Designing a nanobody against a DUF6876 domain-containing protein

A tryptophan stands on a helix at this binding site, with an aspartate and aliphatic side chains farther along and a loop phenylalanine nearby. The target is a DUF6876 domain-containing protein from Pseudomonadota, possibly a single domain of it, and the binder is a nanobody. Every structure and binding effect here is computed, not measured.

Target sequence: MNEMINNATPTVQSVSCIPARMTSNELSSSLAQCRGSELWYRHNINRAMLYTDGVKYFADEAGGQGAYWFIDLIAVKYFSLLHKSAFLHIKLNVSHDNKASISIDDGNDNVLAAAKIKFTDVQKGEWRFYLTDNTLLLPSEY

Starting nanobody: EVQLVESGGGVVQPGGSLRLSCVASRITLHYLQMAWYRQTPGNQRDWLATIFSNGLRDYADSVKGRFTVSRDNAKNTVYLQMNSLRPEDTALYYCRDEILEYWGQGTLVTVSS

Co-folded model of the target and the binder:
Amino acid sequence: MNEMINNATPTVQSVSCIPARMTSNELSSSLAQCRGSELWYRHNINRAMLYTDGVKYFADEAGGQGAYWFIDLIAVKYFSLLHKSAFLHIKLNVSHDNKASISIDDGNDNVLAAAKIKFTDVQKGEWRFYLTDNTLLLPSEY
Amino acid sequence: EVQLVESGGGVVQPGGSLRLSCVASRITLHYLQMAWYRQTPGNQRDWLATIFSNGLRDYADSVKGRFTVSRDNAKNTVYLQMNSLRPEDTALYYCRDEILEYWGQGTLVTVSS
């Protein structure tokens, strides 16, 4: 009589285990396990930018409601920095007061842009990304 | 193209109420920080209210207790409920995406007897 248990439903994950909050250490550990990408996602505003499974995981799982605002910000405001450097290293630093800073450098500590974020519920810490070949990815996926 | 479109402005008597709407295209509002501003002629835009991605809300002292910001994710819409309106609330009202810095075109609210 338990056919639902024996028949996997493609949307079951929406019911079960999305945690209300993941710790900084848990998120960092999960991102470090993203070693490559099976799918590439095209950004809906800037169709030239792709992002990886690992970046999507960050966007889905960071904070209480996700962090797609960060993906959007990179795509809309900073993607054009690829004209200055074929490789971009992006750091999102989140402090204990729910403020953040973003820095973007060329991989050699030459800062190309920076921004401040007035509020985020992304977990405290330093979150690192690369943007190269029009693709936003995690360092672990590089 | 990304657009923010405000509506719901109009003429109302002092003590009245209005609800403003801000509908977005090409961006998803529920994970952004959305704010309402207003502007009178010759002045800078004044911040009124912000709704954050986690549902927290913050208000300017001048409107606290009278204005309420809210969001309907299914309609990709942010609202400003304005109660106990006063003549000094007469202004052009804007919504803004605080992350990507997009502005709407504005909707006019006139409070007069």

Numbering is sequential along each chain and follows no antibody scheme. Edited residues belong to the binder, and the residues they touch belong to the target. Each mutant is made from, and compared with, the current lead, initially the starting nanobody.

1. Problem: In CDR1, Tyr31 packs on Tyr68 and Trp69 and hydrogen-bonds to Asp72, while Gln33 lies against Phe119 and bonds to its backbone. In CDR3, Leu100 contacts Asp72 and Leu73. Does Y31F/Q33Y/L100V do anything to binding? Solution: Yes, it is predicted to weaken it greatly, and the lead stays. No reliable pose emerges. Losing hydrogen-bonding groups may matter, but the edits cannot be judged separately.

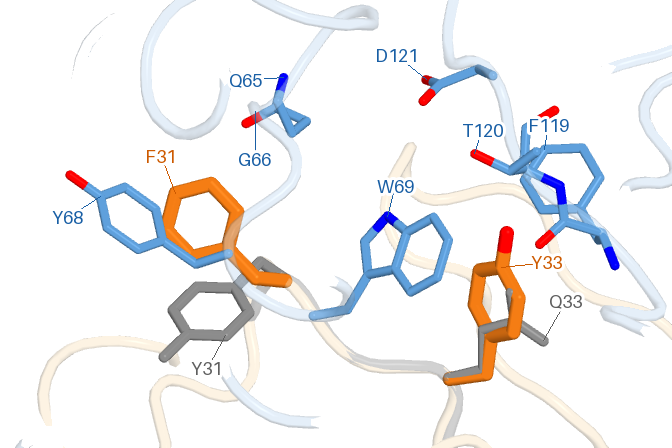
Y31F and Q33Y laid onto the earlier pose near Tyr68, Trp69 and Phe119, with old side chains gray, new ones orange and target residues blue. Dashes in these pictures mark polar contacts in a single prediction; the text follows the consensus of the predictions, so the two can differ.

2. Problem: Y31V/L100V/Y102P replaces the same Tyr31 and Leu100, plus CDR3's Tyr102, which grazes Val76. Is this mutant predicted to be the better binder? Solution: No, far worse, and it is dropped. Its placement is uncertain. The valines may reach too little surface, or proline may distort the loop.

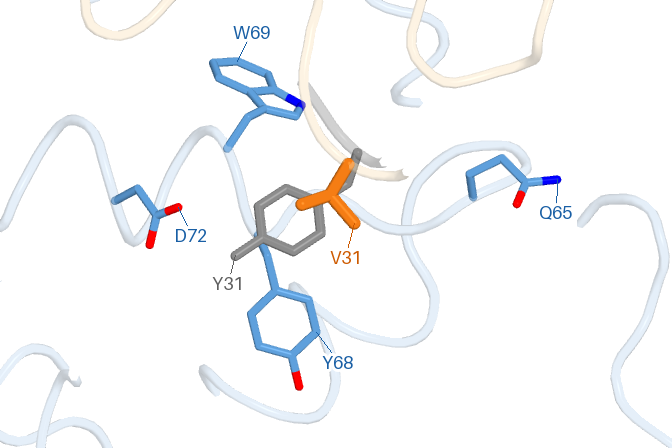
Y31V laid onto the earlier pose beside Tyr68, Trp69 and Asp72.

3. Problem: Leu32 in CDR1 rests on Trp69. What's the verdict on L32Y? Solution: Favorable: predicted binding is stronger, and this becomes the current lead. Tyr32 packs on Trp69 and Asp72 and hydrogen-bonds to the aspartate. The pose shifts: binder Tyr31 gives up its own bond to Asp72 and gains Gln65 and Gly66, while binder His30 reaches Gln65. Tyrosine probably suits this spot by offering a ring to the tryptophan and a hydroxyl to the carboxylate.

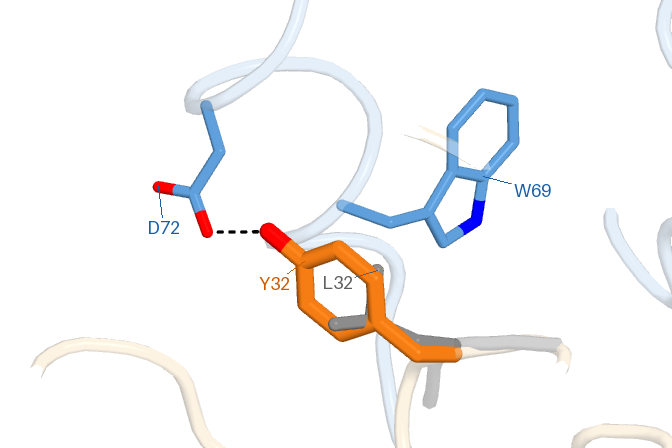
L32Y beside Trp69 and Asp72, with the old binder laid onto the new pose.

4. Problem: Arg57 in CDR2 only brushes Gln13. Does R57N affect binding at all? Solution: Not really, it is predicted to be neutral, so the lead stands. Asn57 makes no lasting contact, suggesting that this peripheral position contributes little.

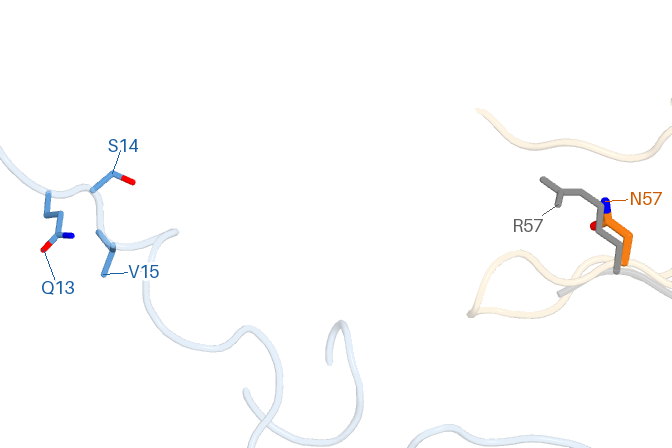
R57N near target Gln13, Ser14 and Val15.

5. Problem: Tyr102 in CDR3 has only its glancing contact with Val76. Is Y102L predicted to bind better? Solution: No, worse, and Tyr102 stays. Leu102 holds no steady contact, the pose moves, and binder Leu100 loses its packing on Val76. The tyrosine may support the loop's position more than it grips the target.

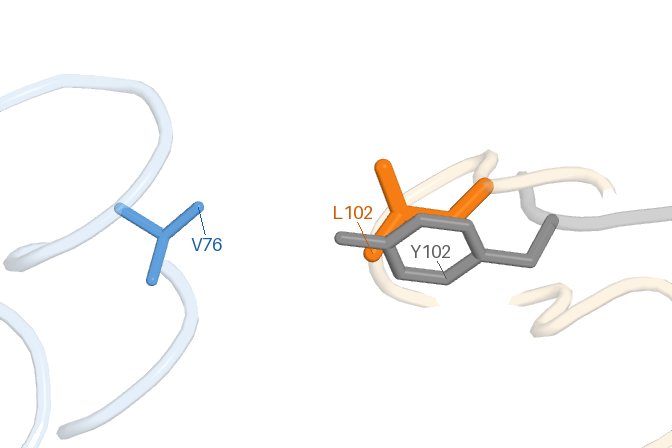
Y102L beside target Val76.

6. Problem: Leu100 in CDR3 lies against Asp72, Leu73 and Val76. What's the verdict on L100R? Solution: Unfavorable: predicted binding is much weaker, and the edit is discarded. The model cannot place this mutant with confidence. Although Asp72 is close, a positive charge probably fits poorly on a largely hydrophobic patch bordered by target Lys77.

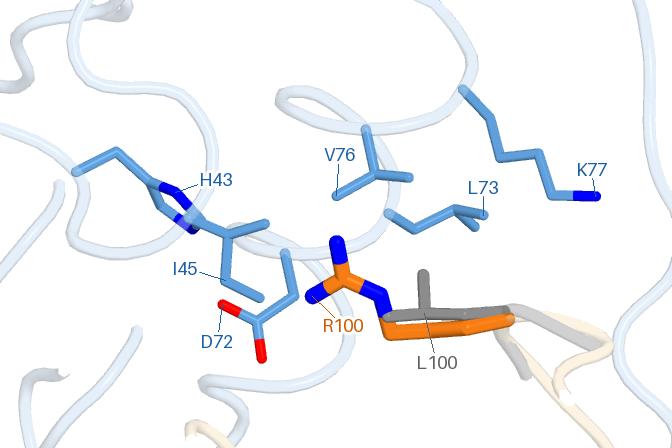
L100R laid onto the earlier pose among Asp72, Leu73, Val76 and Lys77.

7. Problem: Gln33 in CDR1 packs on Phe119 and hydrogen-bonds to its backbone. Does Q33D change binding? Solution: Not appreciably in the prediction, so the lead is unchanged. Asp33 keeps the packing without the bond, while binder Glu98 gains a salt bridge to Lys118. The loss and gain may cancel.

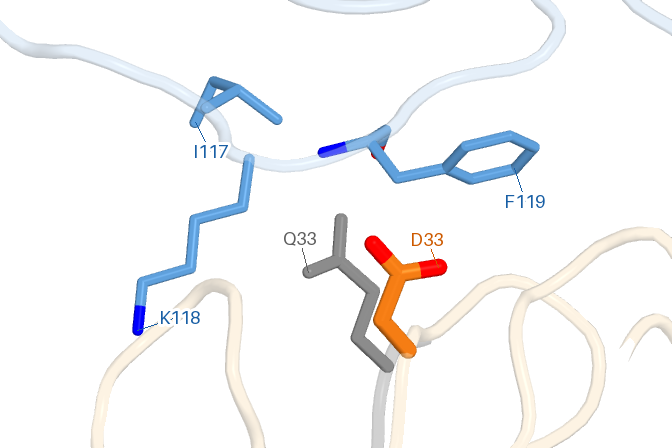
Q33D near target Ile117, Lys118 and Phe119.

8. Problem: Phe52 in CDR2 packs on target Phe119. Is F52K predicted to be the better binder? Solution: Yes, and it becomes the current lead, retaining L32Y. Lys52 still packs on Phe119, presumably through its methylene chain. Binder Glu98 forms a salt bridge with Lys118, but binder Arg96 also approaches that like charge, and binder Gln33 loses its bond and packing at Phe119. These mixed changes do not clearly explain the gain.

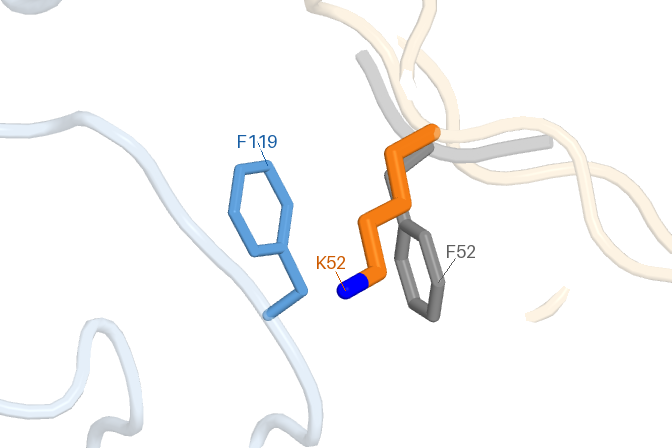
F52K against target Phe119.

9. Problem: Tyr31 now covers Gln65, Gly66, Tyr68 and Trp69. In CDR2, Ser53 skims Gln65, Phe119 and Asp121, and Leu56 packs on Cys17. What's the verdict on Y31A/S53L/L56N? Solution: Unfavorable: modelled binding is far weaker, and the lead holds. Leu53 gains a backbone bond to Gln65 and packing on Trp69, Phe119 and Thr120, but Ala31 and Asn56 hardly reach the target. The binder's Glu98 bridge and a backbone bond from its Leu100 to Lys77 also disappear. The losses apparently outweigh the gains, though no single edit can be blamed.

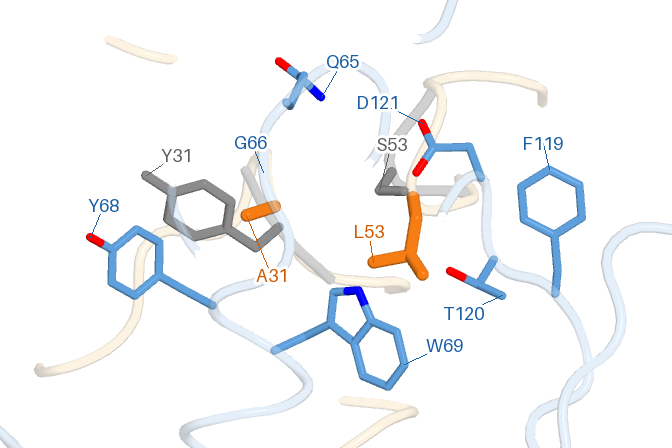
Y31A and S53L near Gln65, Tyr68, Trp69 and Phe119.

10. Problem: Tyr32 packs on Trp69 and Asp72 and hydrogen-bonds to the latter. Does Y32M do anything to binding? Solution: Yes, it is predicted to weaken it, so Tyr32 stays. Methionine keeps both packing partners but loses the hydrogen bond, and binder Tyr31 slips off Gln65 and Gly66. Hydrophobic bulk alone seems insufficient here.

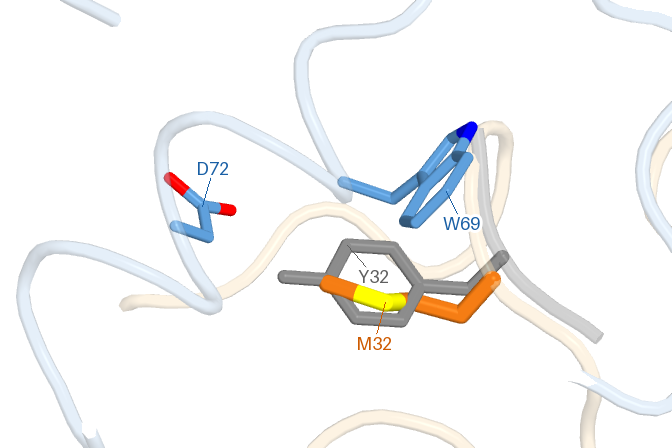
Y32M beside target Trp69 and Asp72.

11. Problem: Leu100 packs on Asp72, Leu73 and Val76 and makes a backbone bond to Lys77. Is L100F predicted to bind better? Solution: No, worse, and leucine is kept. Phe100 retains the packing but not the bond. Binder Ile99 gains Ile117, yet the binder loses Glu101's salt bridge to Lys77 and Arg26's bond to the Asn44 backbone. The larger ring may push these neighboring contacts apart.

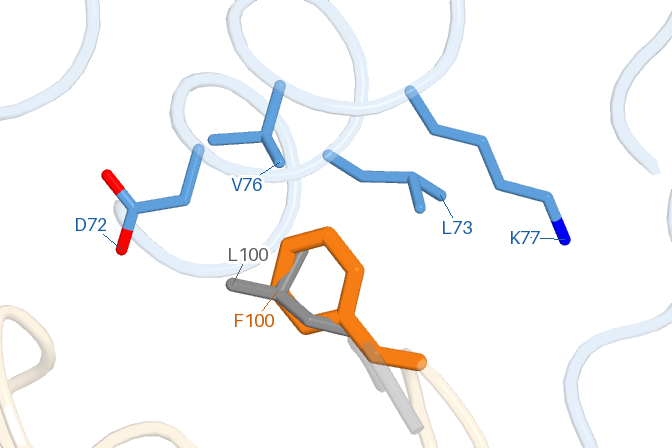
L100F among target Asp72, Leu73, Val76 and Lys77.

12. Problem: Tyr31 spans Gln65, Gly66, Tyr68 and Trp69, while CDR2's Asn54 packs on Phe119 and Leu56 on Cys17. What's the verdict on Y31F/N54Q/L56Q? Solution: Unfavorable: much weaker predicted binding leaves the lead in place. The pose shifts, Phe31 loses Trp69, Gln54 trades Phe119 for packing and a hydrogen bond at Asp121, and Gln56 loses steady contact. The binder's Glu98 bridge goes too. The new polar contact probably cannot repay these combined losses.

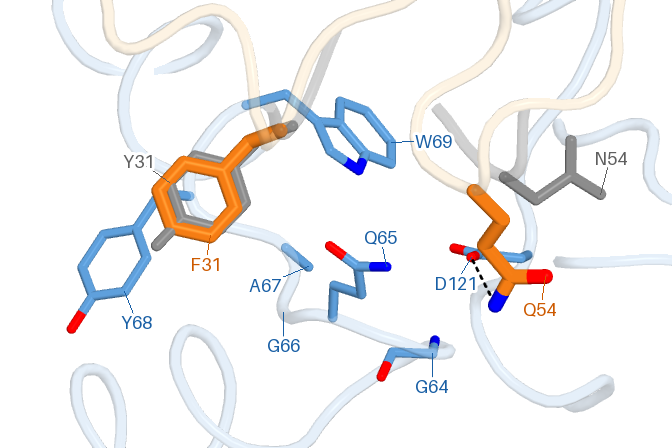
Y31F and N54Q near Gln65, Tyr68, Trp69 and Asp121.

13. Problem: His30 in CDR1 packs on Gln65 and hydrogen-bonds to it. Does H30E affect binding at all? Solution: Not really, the prediction is about the same, and the lead stands. Glu30 only grazes Gln65, and binder Tyr31 loses Gly66. The histidine's contacts therefore seem dispensable.

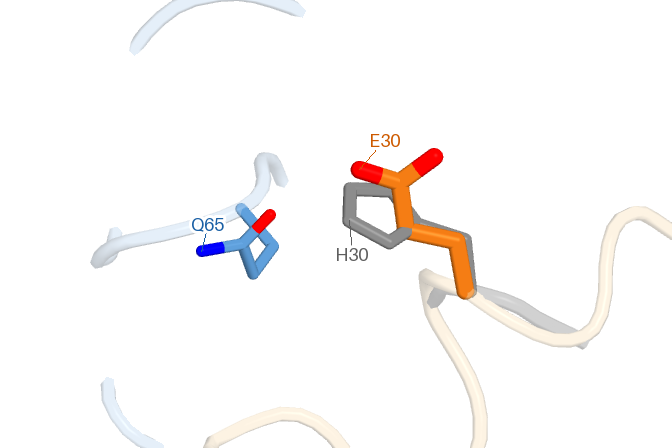
H30E beside target Gln65.

14. Problem: Lys52 in CDR2 rests on Phe119. Is K52D predicted to be the better binder? Solution: No, worse, so lysine remains. Asp52 still touches Phe119, but binder Asn54 leaves that ring to bond with Asp121. A short acid may cover the ring poorly or sit unfavorably near Asp121, though the contacts do not establish either.

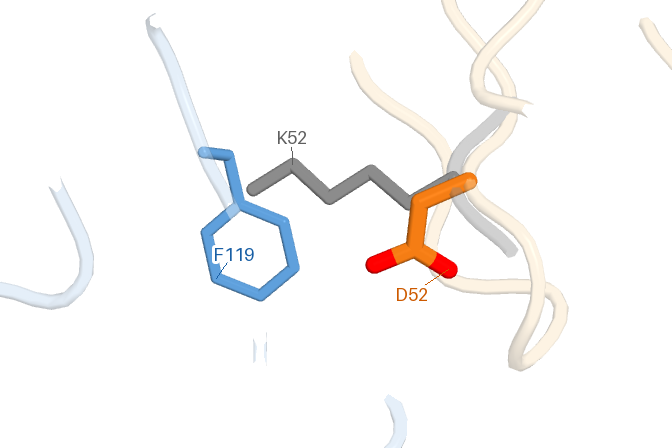
K52D beside Phe119, with the old binder laid onto the new pose.

15. Problem: His30 bonds to Gln65, Tyr32 engages Trp69 and Asp72, and Asn54 packs on Phe119. What's the verdict on H30Q/Y32K/N54S? Solution: Unfavorable: predicted binding falls sharply, and the mutant is set aside. There is no trustworthy pose to inspect. Losing Tyr32 is a plausible cause, given the methionine result, but it is not isolated here.

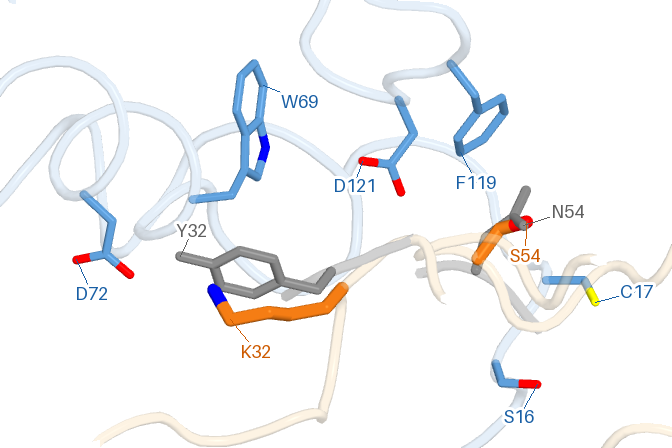
N54S and Y32K laid onto the earlier pose near Cys17, Trp69, Asp72 and Phe119.

16. Problem: Tyr32 sets its ring against Trp69 and bonds to Asp72. Does Y32V do anything to binding? Solution: Yes, it is predicted to weaken it greatly, and the lead stays. Val32 makes no steady contact, and the binder also loses its Glu98 bridge and Leu100 backbone bond. Methionine lacks the hydroxyl, but valine apparently lacks the reach as well.

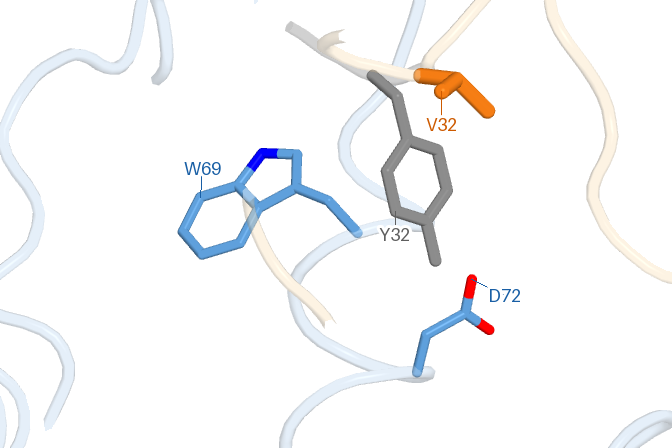
Y32V near target Trp69 and Asp72.

17. Problem: In CDR1, His30 bonds to Gln65, Tyr31 covers Gln65, Gly66, Tyr68 and Trp69, and Gln33 now just brushes Lys118 and Phe119. Is H30R/Y31S/Q33N predicted to be the better binder? Solution: Yes, and it becomes the current lead. Arg30 packs on Gln65 and bonds to its backbone, despite approaching the like charge of target Arg21. Ser31 packs on Trp69 and bonds to its backbone, and Asn33 bonds to the Phe119 backbone. Binder Arg26 adds a backbone bond to Asn44, while binder Arg96 and Glu98 both leave Lys118. The new hydrogen bonds plausibly explain the gain, but the credit belongs to the edits together.

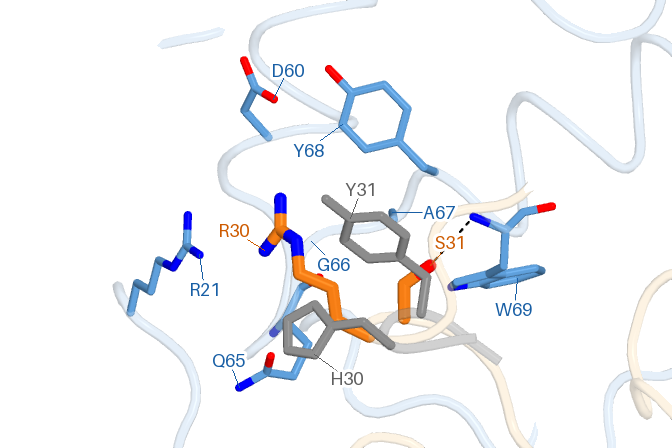
Y31S and H30R near target Arg21, Gln65 and Trp69.

The best design overall carries H30R/Y31S/L32Y/Q33N/F52K. It is predicted to bind far better than the starting nanobody, with a confidently modelled interface.

Final nanobody: EVQLVESGGGVVQPGGSLRLSCVASRITLRSYNMAWYRQTPGNQRDWLATIKSNGLRDYADSVKGRFTVSRDNAKNTVYLQMNSLRPEDTALYYCRDEILEYWGQGTLVTVSS

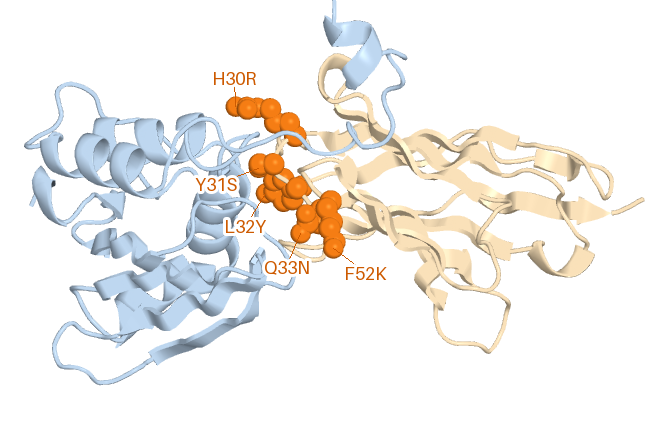
The whole final complex, with the target pale blue, the binder pale orange and side chains that differ from the start as orange spheres.

What does this target want from a binder? At its helix, the predictions favor tyrosine at binder position 32, packing on Trp69 and bonding to Asp72. They favor leucine at 100 against Leu73 and Val76, flanked by binder Ile99 on Trp69 and Leu73 and binder Glu101 paired with Lys77. As a set, the binder's Arg30, Ser31 and Asn33 supply hydrogen bonds to the target backbone. Lysine is the preferred residue tried at 52, sharing target Phe119 with binder Asn54. Binder Val2 and Arg26 hold the edge at Ile45 and Asn44, although they are never varied.

The predictions disfavor aliphatic side chains at binder position 32, arginine or phenylalanine at 100, aspartate at 52 and leucine at 102. They also caution against prizing any new contact in isolation: the salt bridge to target Lys118 appears in both a neutral and an improved mutant, and the best design does without it.